# Mutating a nanobody against UPF0102 protein ENW11_04930

The target is UPF0102 protein ENW11_04930 from Candidatus Caldatribacterium.

Target sequence: MGSLERRKKGTQGEILAERWLRTVFKAEILEKNFRSPFGEIDLIARKGACLVFVEVKTRESTKAGLPEEAITEEKQERIRRSALFYLTQRGYNPEDTAFRFDVITVHLEGKKPRISHYPSAF

Starting nanobody, numbered sequentially along its chain: QVQLVESGGGLVQAGGSLRLSCAASGRINDNFMVGWFRQAPGKEREIVGAIILRIDLPYYADSVRGRVTISRDYAQNTVYLQMNSLKPEDTAVYYCAAQRMAGSDDDDWLKGFNYWGQGTQVTVSS

In silico complex, binder last:
């Protein structure tokens, strides 16, 4: 699959994840594709008093029985630093703000997309 | 009003080290990010690194990663840029800059630096 098709699938996955967060998880979407010095955060949402920083993984195929791929420690750290930057830039005090890191995997194989949600994944 | 004064520039041989200081006066507090920028002759000004004061979190540009360290002395209200393994390509005027963090909705964080020092010259001889 070429780089353009991967970008289209990734964008489709993020759109589906955002819709799922809004309509099923019932969270308020605050930001999309937030950029920081340390990297990007795919989606930032609020569920009640908690900020949820979401990494979206898009899958085209997963063989039966294979485990979901984990986020590398390096990427987790970049996401954590980006979240801290967001908190300070938006006027939150990290010491007094509830937040967590979730993963959403969007499976595009077949006719219907399937969403897997991993709360507090890291 | 925030005022920034750089010091510590000068002439150094390639491979050497230099520490720049940015003394802040006025209302610099934990709601600020302090950055170091440089401008070589004929080039555009570029970021070297920054530090988010509330959480003591530094950022370093790729061109200097591994060779610089940014730190803060809370008692002296001063931010430092320690530069090691200096190269002739590091020759530039170095600027300290600051931006207020809280309440910003701008997604280009580099454009938010509104307070600037006068600059200090760093010259690295071959």
């Amino acid at each position: 699959m070429g780089s353009l098709e991967r970008r289209k699938k990734g964008t489709q996955g993020e759109i589906l994840a955002e819709r799922w967060l809004r309509t099923v998880f019932k969270a308020e979407i605050l930001e999309k594709n937030f950029r920081s010095p340390f990297g990007e955060i795919d989606l930032i949402a609020r569920k009640g008093a908690c900020l949820v920083f979401v990494e979206v993984k898009t899958r085209e195929s997963t063989k039966a029985g294979l485990p979901e791929e984990a986020i590398t420690e390096e990427k987790q750290e970049r996401i954590r630093r980006s979240a801290l930057f967001y908190l300070t830039q938006r006027g939150y005090n990290p010491e007094d703000t509830a937040f967590r890191f979730d993963v959403i995997t969007v499976h595009l194989e077949g006719k219907k997309p399937r969403i897997s949600h991993y709360p507090s994944a890291f | 009003q925030v005022q920034l004064v750089e010091s510590g520039g000068g002439l150094v041989q390639a491979g050497g080290s230099l520490r720049l200081s940015c003394a802040a006066s006025g209302r610099i507090n934990d709601n600020f990010m302090v950055g170091w920028f440089r401008q070589a002759p004929g080039k555009e000004r570029e970021i070297v690194g920054a530090i988010i004061l509330r959480i003591d979190l530094p950022y370093y540009a790729d061109s200097v990663r591994g060779r610089v360290t940014i730190s803060r002395d809370y008692a002296q209200n001063t931010v430092y840029l320690q530069m090691n393994s200096l190269k002739p390509e590091d020759t530039a005027v170095y600027y300290c800059a600051a931006q207020r963090m809280a309440g910003s909705d701008d997604d280009d964080w580099l454009k938010g630096f509104n307070y600037w020092g006068q600059g200090t010259q760093v010259t690295v001889s071959s």

All structures and outcomes here are computed predictions, and none has been checked by experiment.

## Trial 1: R54L+M101F

The predicted verdict on R54L+M101F is greatly reduced binding. In the starting binder, R54 in CDR2 grazes target T88, N93 and P94, while M101 in CDR3 rests on target F85, T88 and Q89. The variant, less charged and more aromatic, cannot be placed reliably. Either mutation could be responsible, and the starting design remains the baseline.

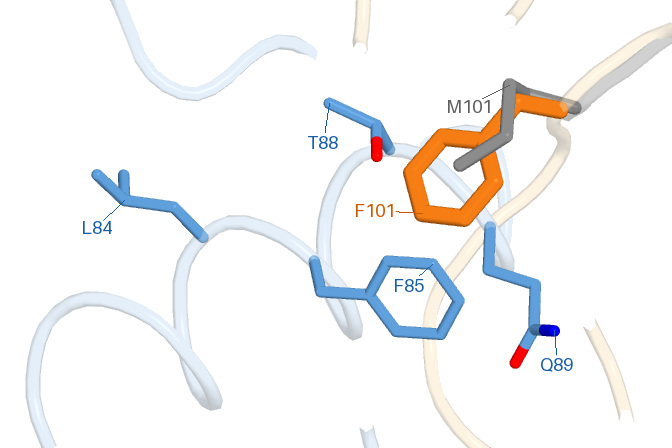
M101F is overlaid on the baseline pose, with the old side chain gray, the new one orange, and target L84, F85, T88 and Q89 blue. Dashes in these pictures mark polar contacts in a single prediction; a bond that most other predictions lack is treated as absent in the text.

## Trial 2: D106S

Predicted affinity for the D106S variant stays about the same. This CDR3 aspartate only brushes target Q89, and serine brushes Q89 and R90. Such a peripheral negative charge seems to matter little, and the mutation is not kept.

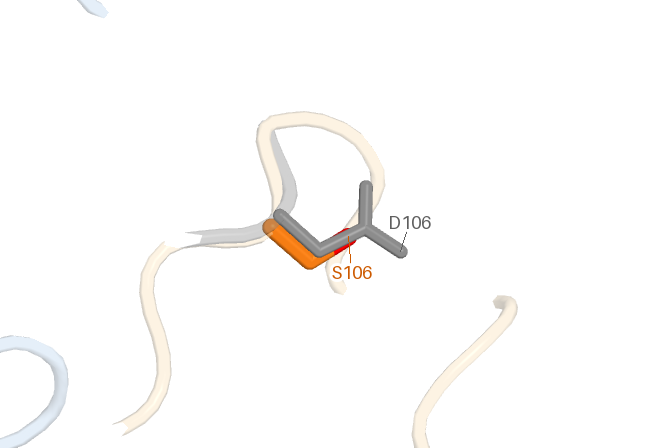
D106S is shown with no target residue near enough to draw.

## Trial 3: M101F

Set against the baseline, M101F is predicted to outperform it. Phenylalanine meets the same helical target residues as methionine: F85, T88 and Q89. A rigid aromatic ring plausibly fits beside target F85 better than a flexible chain does. Nearby, binder D105 gains packing against target R90, while binder S104 loses its backbone hydrogen bond to that arginine. This variant becomes the baseline.

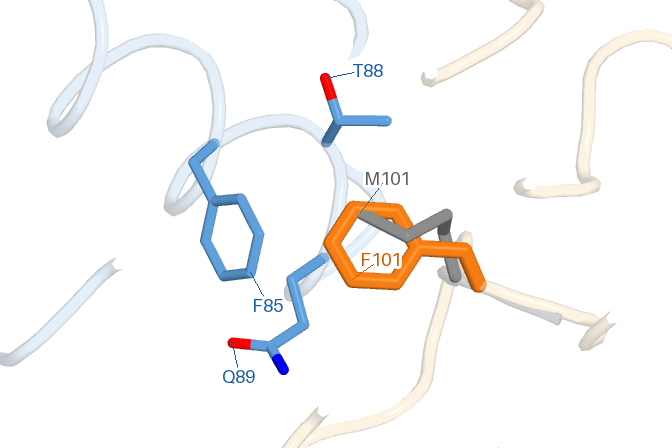
M101F is shown with target F85, T88 and Q89.

## Trial 4: S104R

The computed verdict on S104R is reduced binding. This CDR3 position keeps its backbone-to-backbone hydrogen bond with target Q89 and regains the bond to R90, but binder M33 loses its packing on target F85. The long cationic side chain may sit poorly near the like-charged target R90. An extra hydrogen bond does not guarantee improvement, and S104 stays.

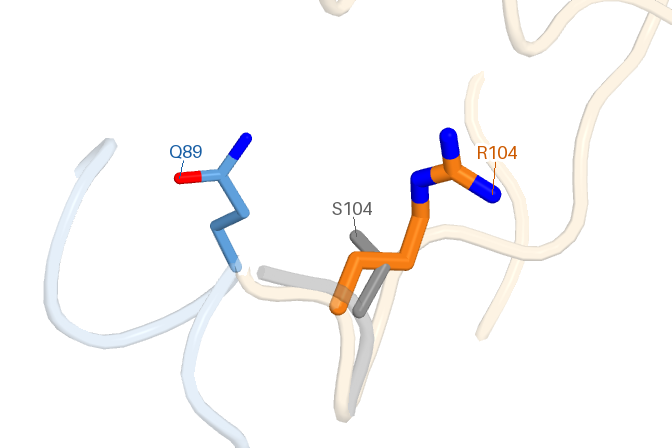
S104R is shown beside target Q89.

## Trial 5: L57H

Predicted affinity for the L57H variant falls sharply. Binder L57 in CDR2 lies against target F38 and R81, spanning a loop and a helix. With histidine, no dependable binding arrangement emerges. A flat, polar ring probably substitutes badly for branched hydrocarbon here, and leucine is retained.

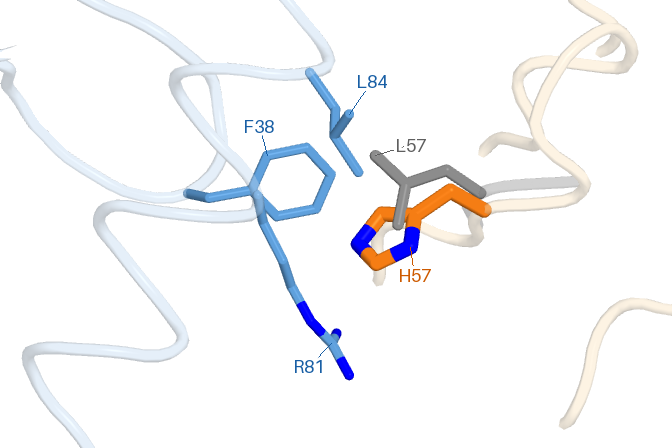
L57H is shown with target F38, R81 and L84.

## Trial 6: Y59I+D105E

The pair Y59I+D105E is predicted to underperform the baseline. In CDR2, isoleucine keeps tyrosine's contacts with target P37 and F38 and adds F85. In CDR3, glutamate lies against target R90 as aspartate does, and binder S104 regains its backbone bond to R90. These contacts do not explain the decline, which could come from the lost ring or the longer acid. Neither mutation is kept.

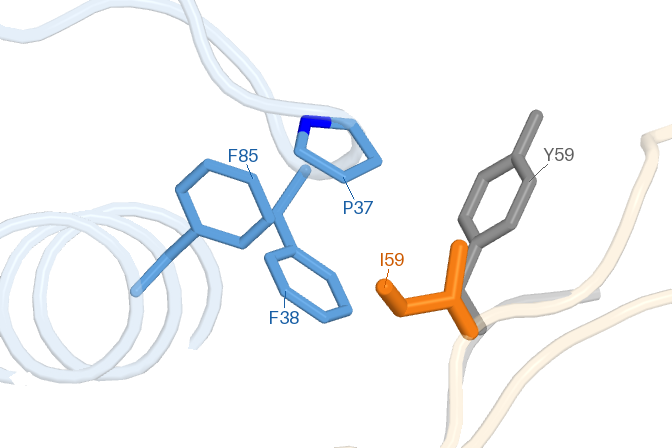
Y59I is shown with target P37, F38 and F85.

## Trial 7: I52P+L57V

For I52P+L57V, the modelled verdict is much weaker binding. In the baseline's CDR2, I52 sits on target F85 and T88, and L57 on target F38 and R81. The variant has no trustworthy placement. Proline may distort the backbone, or the shorter valine may fail to reach its partners, but the two effects cannot be separated. Both mutations are dropped.

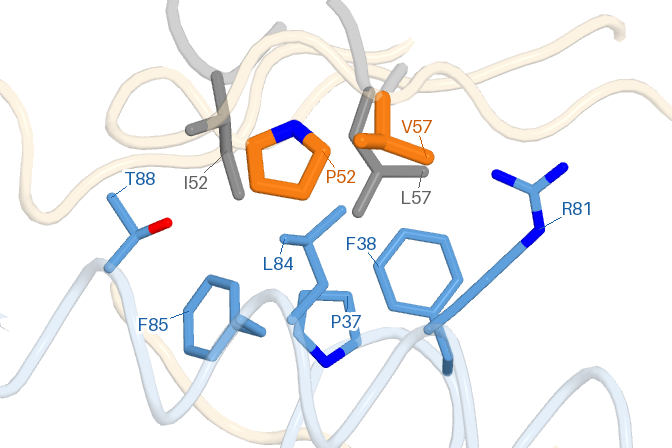
I52P and L57V are shown with target P37, F38, R81, L84, F85 and T88.

## Trial 8: I52R+W109D

Predicted affinity for the I52R+W109D variant drops steeply. Binder I52 covers target F85 and T88, while W109 in CDR3 covers target P37 and F85. With both replaced, the binding geometry becomes uncertain. Charges are probably costly to bury against this largely nonpolar patch, though neither is tested alone. The baseline stands.

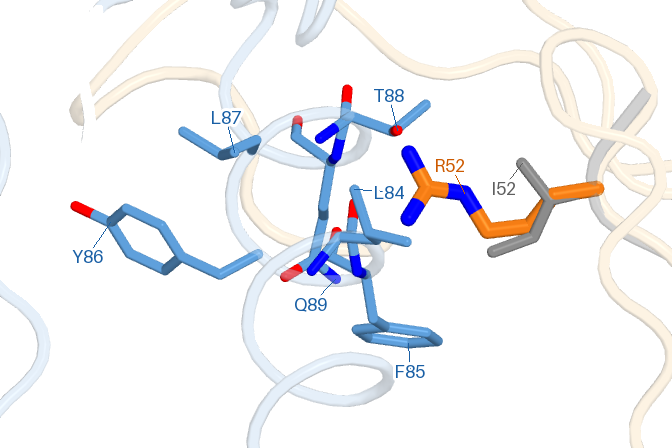
I52R is overlaid on the baseline pose beside target L84 through Q89.

## Trial 9: I55V+A102V

Together, I55V+A102V are predicted to outperform the baseline. In CDR2, the smaller V55 trades contact with target L84 for P94. In CDR3, the larger V102 still only skims target T88 and Q89, and now G91 too.

Elsewhere, binder G103 gains a backbone-to-backbone hydrogen bond with target T88. Binder D105 gains one with target Q89, plus a salt bridge to R90, while binder M33 loses its packing on target F85. The benefit may come from a better seated CDR3, but neither mutation can claim it alone. Both enter the baseline.

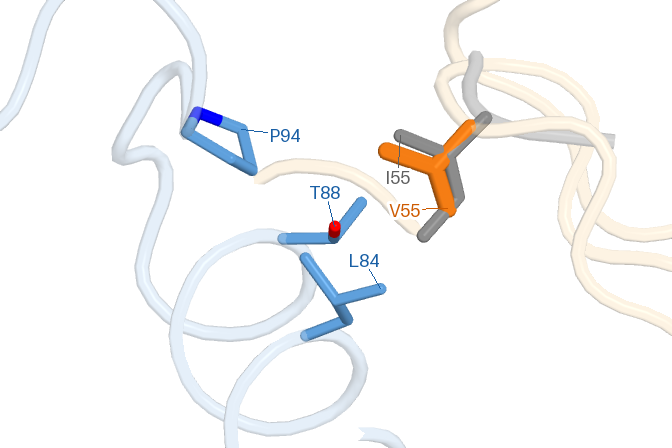
I55V is shown with target L84, T88 and P94.

## Trial 10: K111Y

The predicted verdict on K111Y is greatly reduced binding. Binder K111 in CDR3 has no stable contact with the target, yet the tyrosine variant cannot be positioned with confidence. Direct contacts offer no explanation, though an effect on loop shape is possible. Lysine stays.

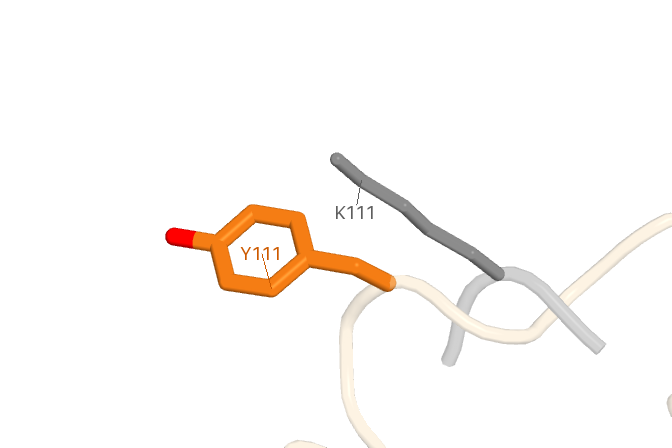
K111Y is shown with no target residue close enough to include.

## Trial 11: R54L+D106S

Predicted affinity for the R54L+D106S variant is roughly unchanged. In the current baseline, binder R54 leans on target T88 and binder D106 makes a backbone hydrogen bond to target Q89. Leucine and serine preserve these contacts, which need no charge, and binder V55 adds packing on target T88. The pair is not adopted.

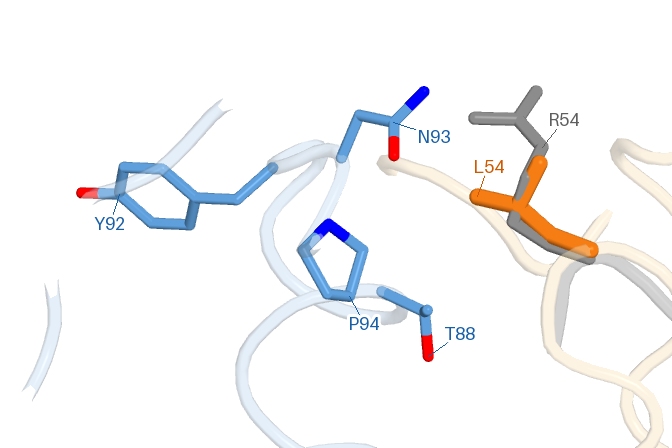
R54L is shown with target T88, Y92, N93 and P94.

## Trial 12: D106S

On its own, D106S is predicted to roughly match the baseline. The hydrogen bond to target Q89 survives, presumably because it uses the binder's backbone, which serine supplies equally well. Aspartate is retained.

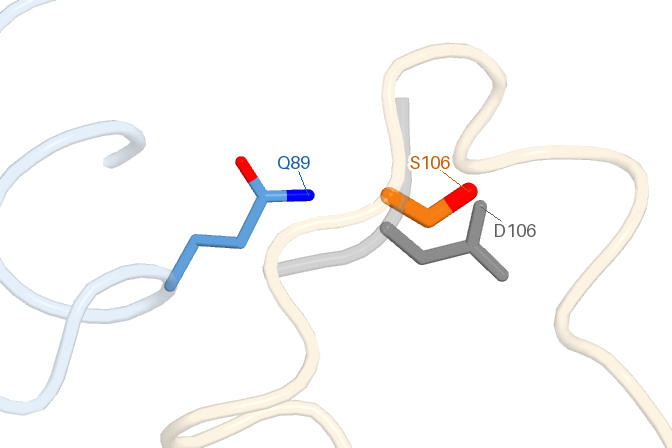
D106S is shown beside target Q89.

## Trial 13: R54L

The computed verdict on R54L alone is much weaker binding. Arginine's contact with target T88 gives way to a complex too uncertain to interpret. Yet the same leucine is tolerated alongside D106S in trial 11. The contacts do not explain this discrepancy, so a strict need for arginine cannot be inferred. R54 stays.

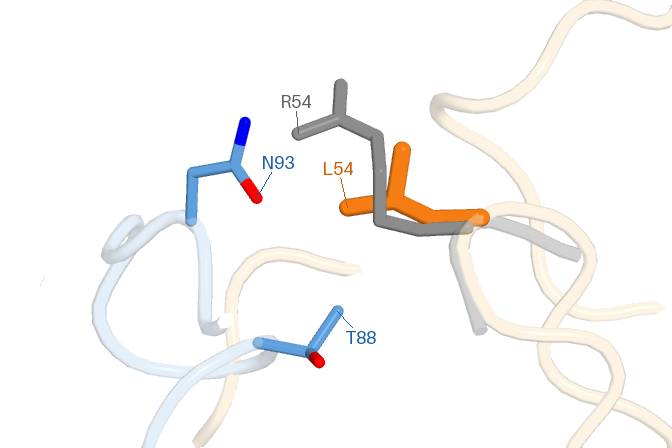
R54L is overlaid on the baseline pose near target T88 and N93.

## Trial 14: N29S

Predicted affinity for the N29S variant holds about level. Neither side chain at this CDR1 position steadily touches the target. Binder D105 loses its backbone bond with target Q89 at little apparent cost. The baseline is unchanged.

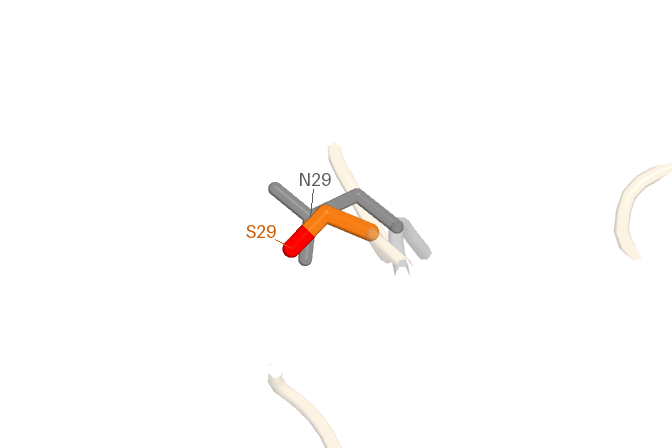
N29S is shown with no target residue within drawing range.

## Trial 15: V55H+V102H

The combination V55H+V102H is predicted to fall far below the baseline. Binder V55 rests on target P94, and binder V102 lightly touches target T88, Q89 and G91. With two histidines, no convincing bound arrangement appears. Larger polar rings may crowd either site, and both valines remain.

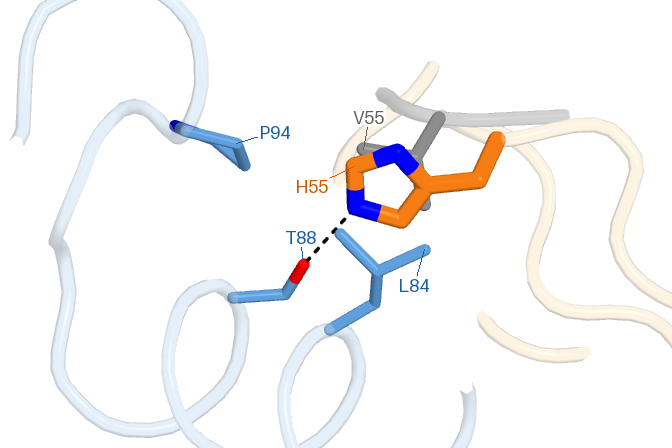
V55H is shown with target L84, T88 and P94.

## Trial 16: G103M

For G103M, the modelled verdict is a large loss of binding. Binder G103 in CDR3 hydrogen-bonds to the backbone of target T88 and Q89, whereas the methionine variant lacks a reliable fit. Such a close approach probably depends on glycine's small size or conformational freedom. Glycine is kept.

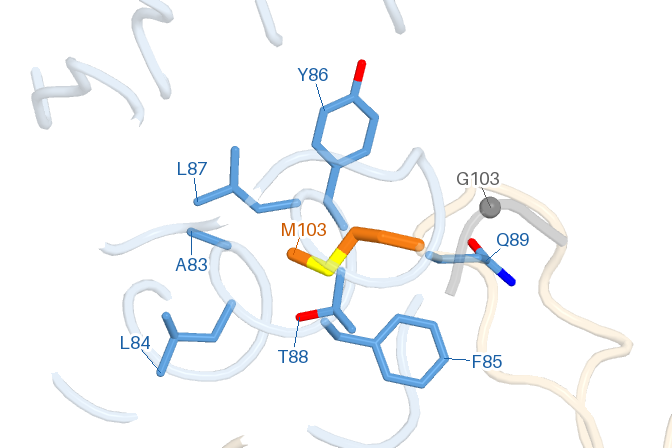
G103M is overlaid on the baseline pose beside target A83 through Q89.

## Trial 17: L57Y

Predicted affinity for the L57Y variant goes down sharply. Binder L57 now nestles against target F38, R81 and L84, and tyrosine leaves the binding mode unresolved. Together with L57H, this suggests a site suited to leucine's shape and unsuited to rings bearing polar groups. Leucine stays.

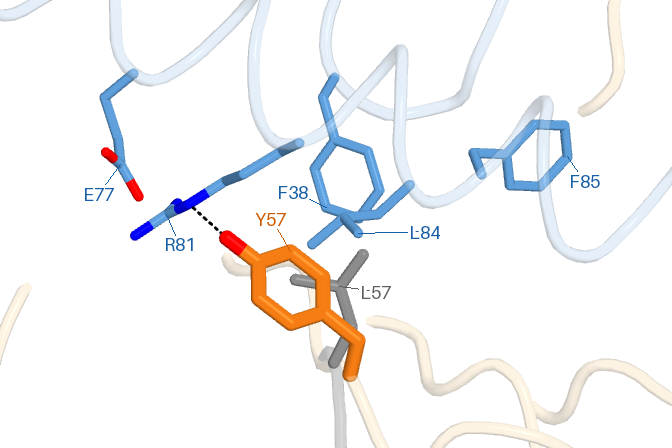
L57Y is shown with target F38, E77, R81, L84 and F85.

## What this target wants from a binder

The best design carries I55V+M101F+A102V. It is predicted to bind far better than the starting nanobody, with moderate confidence in the modelled interface.

Final sequence: QVQLVESGGGLVQAGGSLRLSCAASGRINDNFMVGWFRQAPGKEREIVGAIILRVDLPYYADSVRGRVTISRDYAQNTVYLQMNSLKPEDTAVYYCAAQRFVGSDDDDWLKGFNYWGQGTQVTVSS

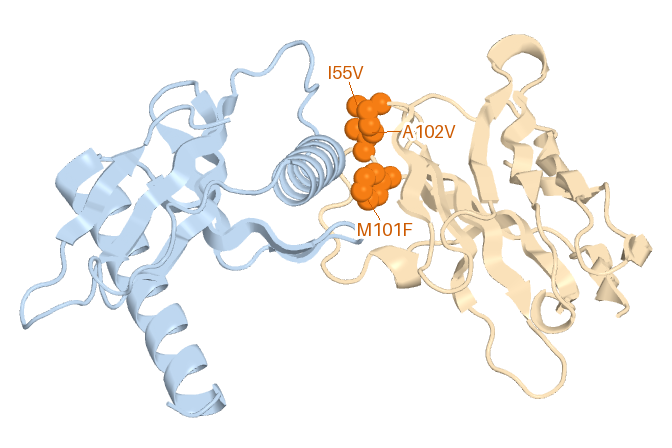
The final complex shows the target in pale blue, the binder in pale orange, and the side chains changed from the start as orange spheres.

The predictions favor hydrophobic and aromatic cover for the target's P37–F38 loop and the helical surface around F85 and T88. On the binder, that means phenylalanine at 101 and leucine at 57, both supported by single mutations. Aliphatic I52 and aromatic Y59 and W109 complete the patch, and valines suit 55 and 102, although evidence for these five comes only from paired mutations.

They also favor a close approach of the binder's backbone from 103 to 106 to target T88 and Q89, with glycine at 103 and acidic D105 facing target R90. Binder positions 29 and 106 tolerate serine.

On the binder, the predictions disfavor polar rings at 57, bulk at 103, arginine at 104, paired charges at 52 and 109, and paired histidines at 55 and 102. They also argue for keeping R54 and K111, where substitution can bring losses that the contacts do not explain.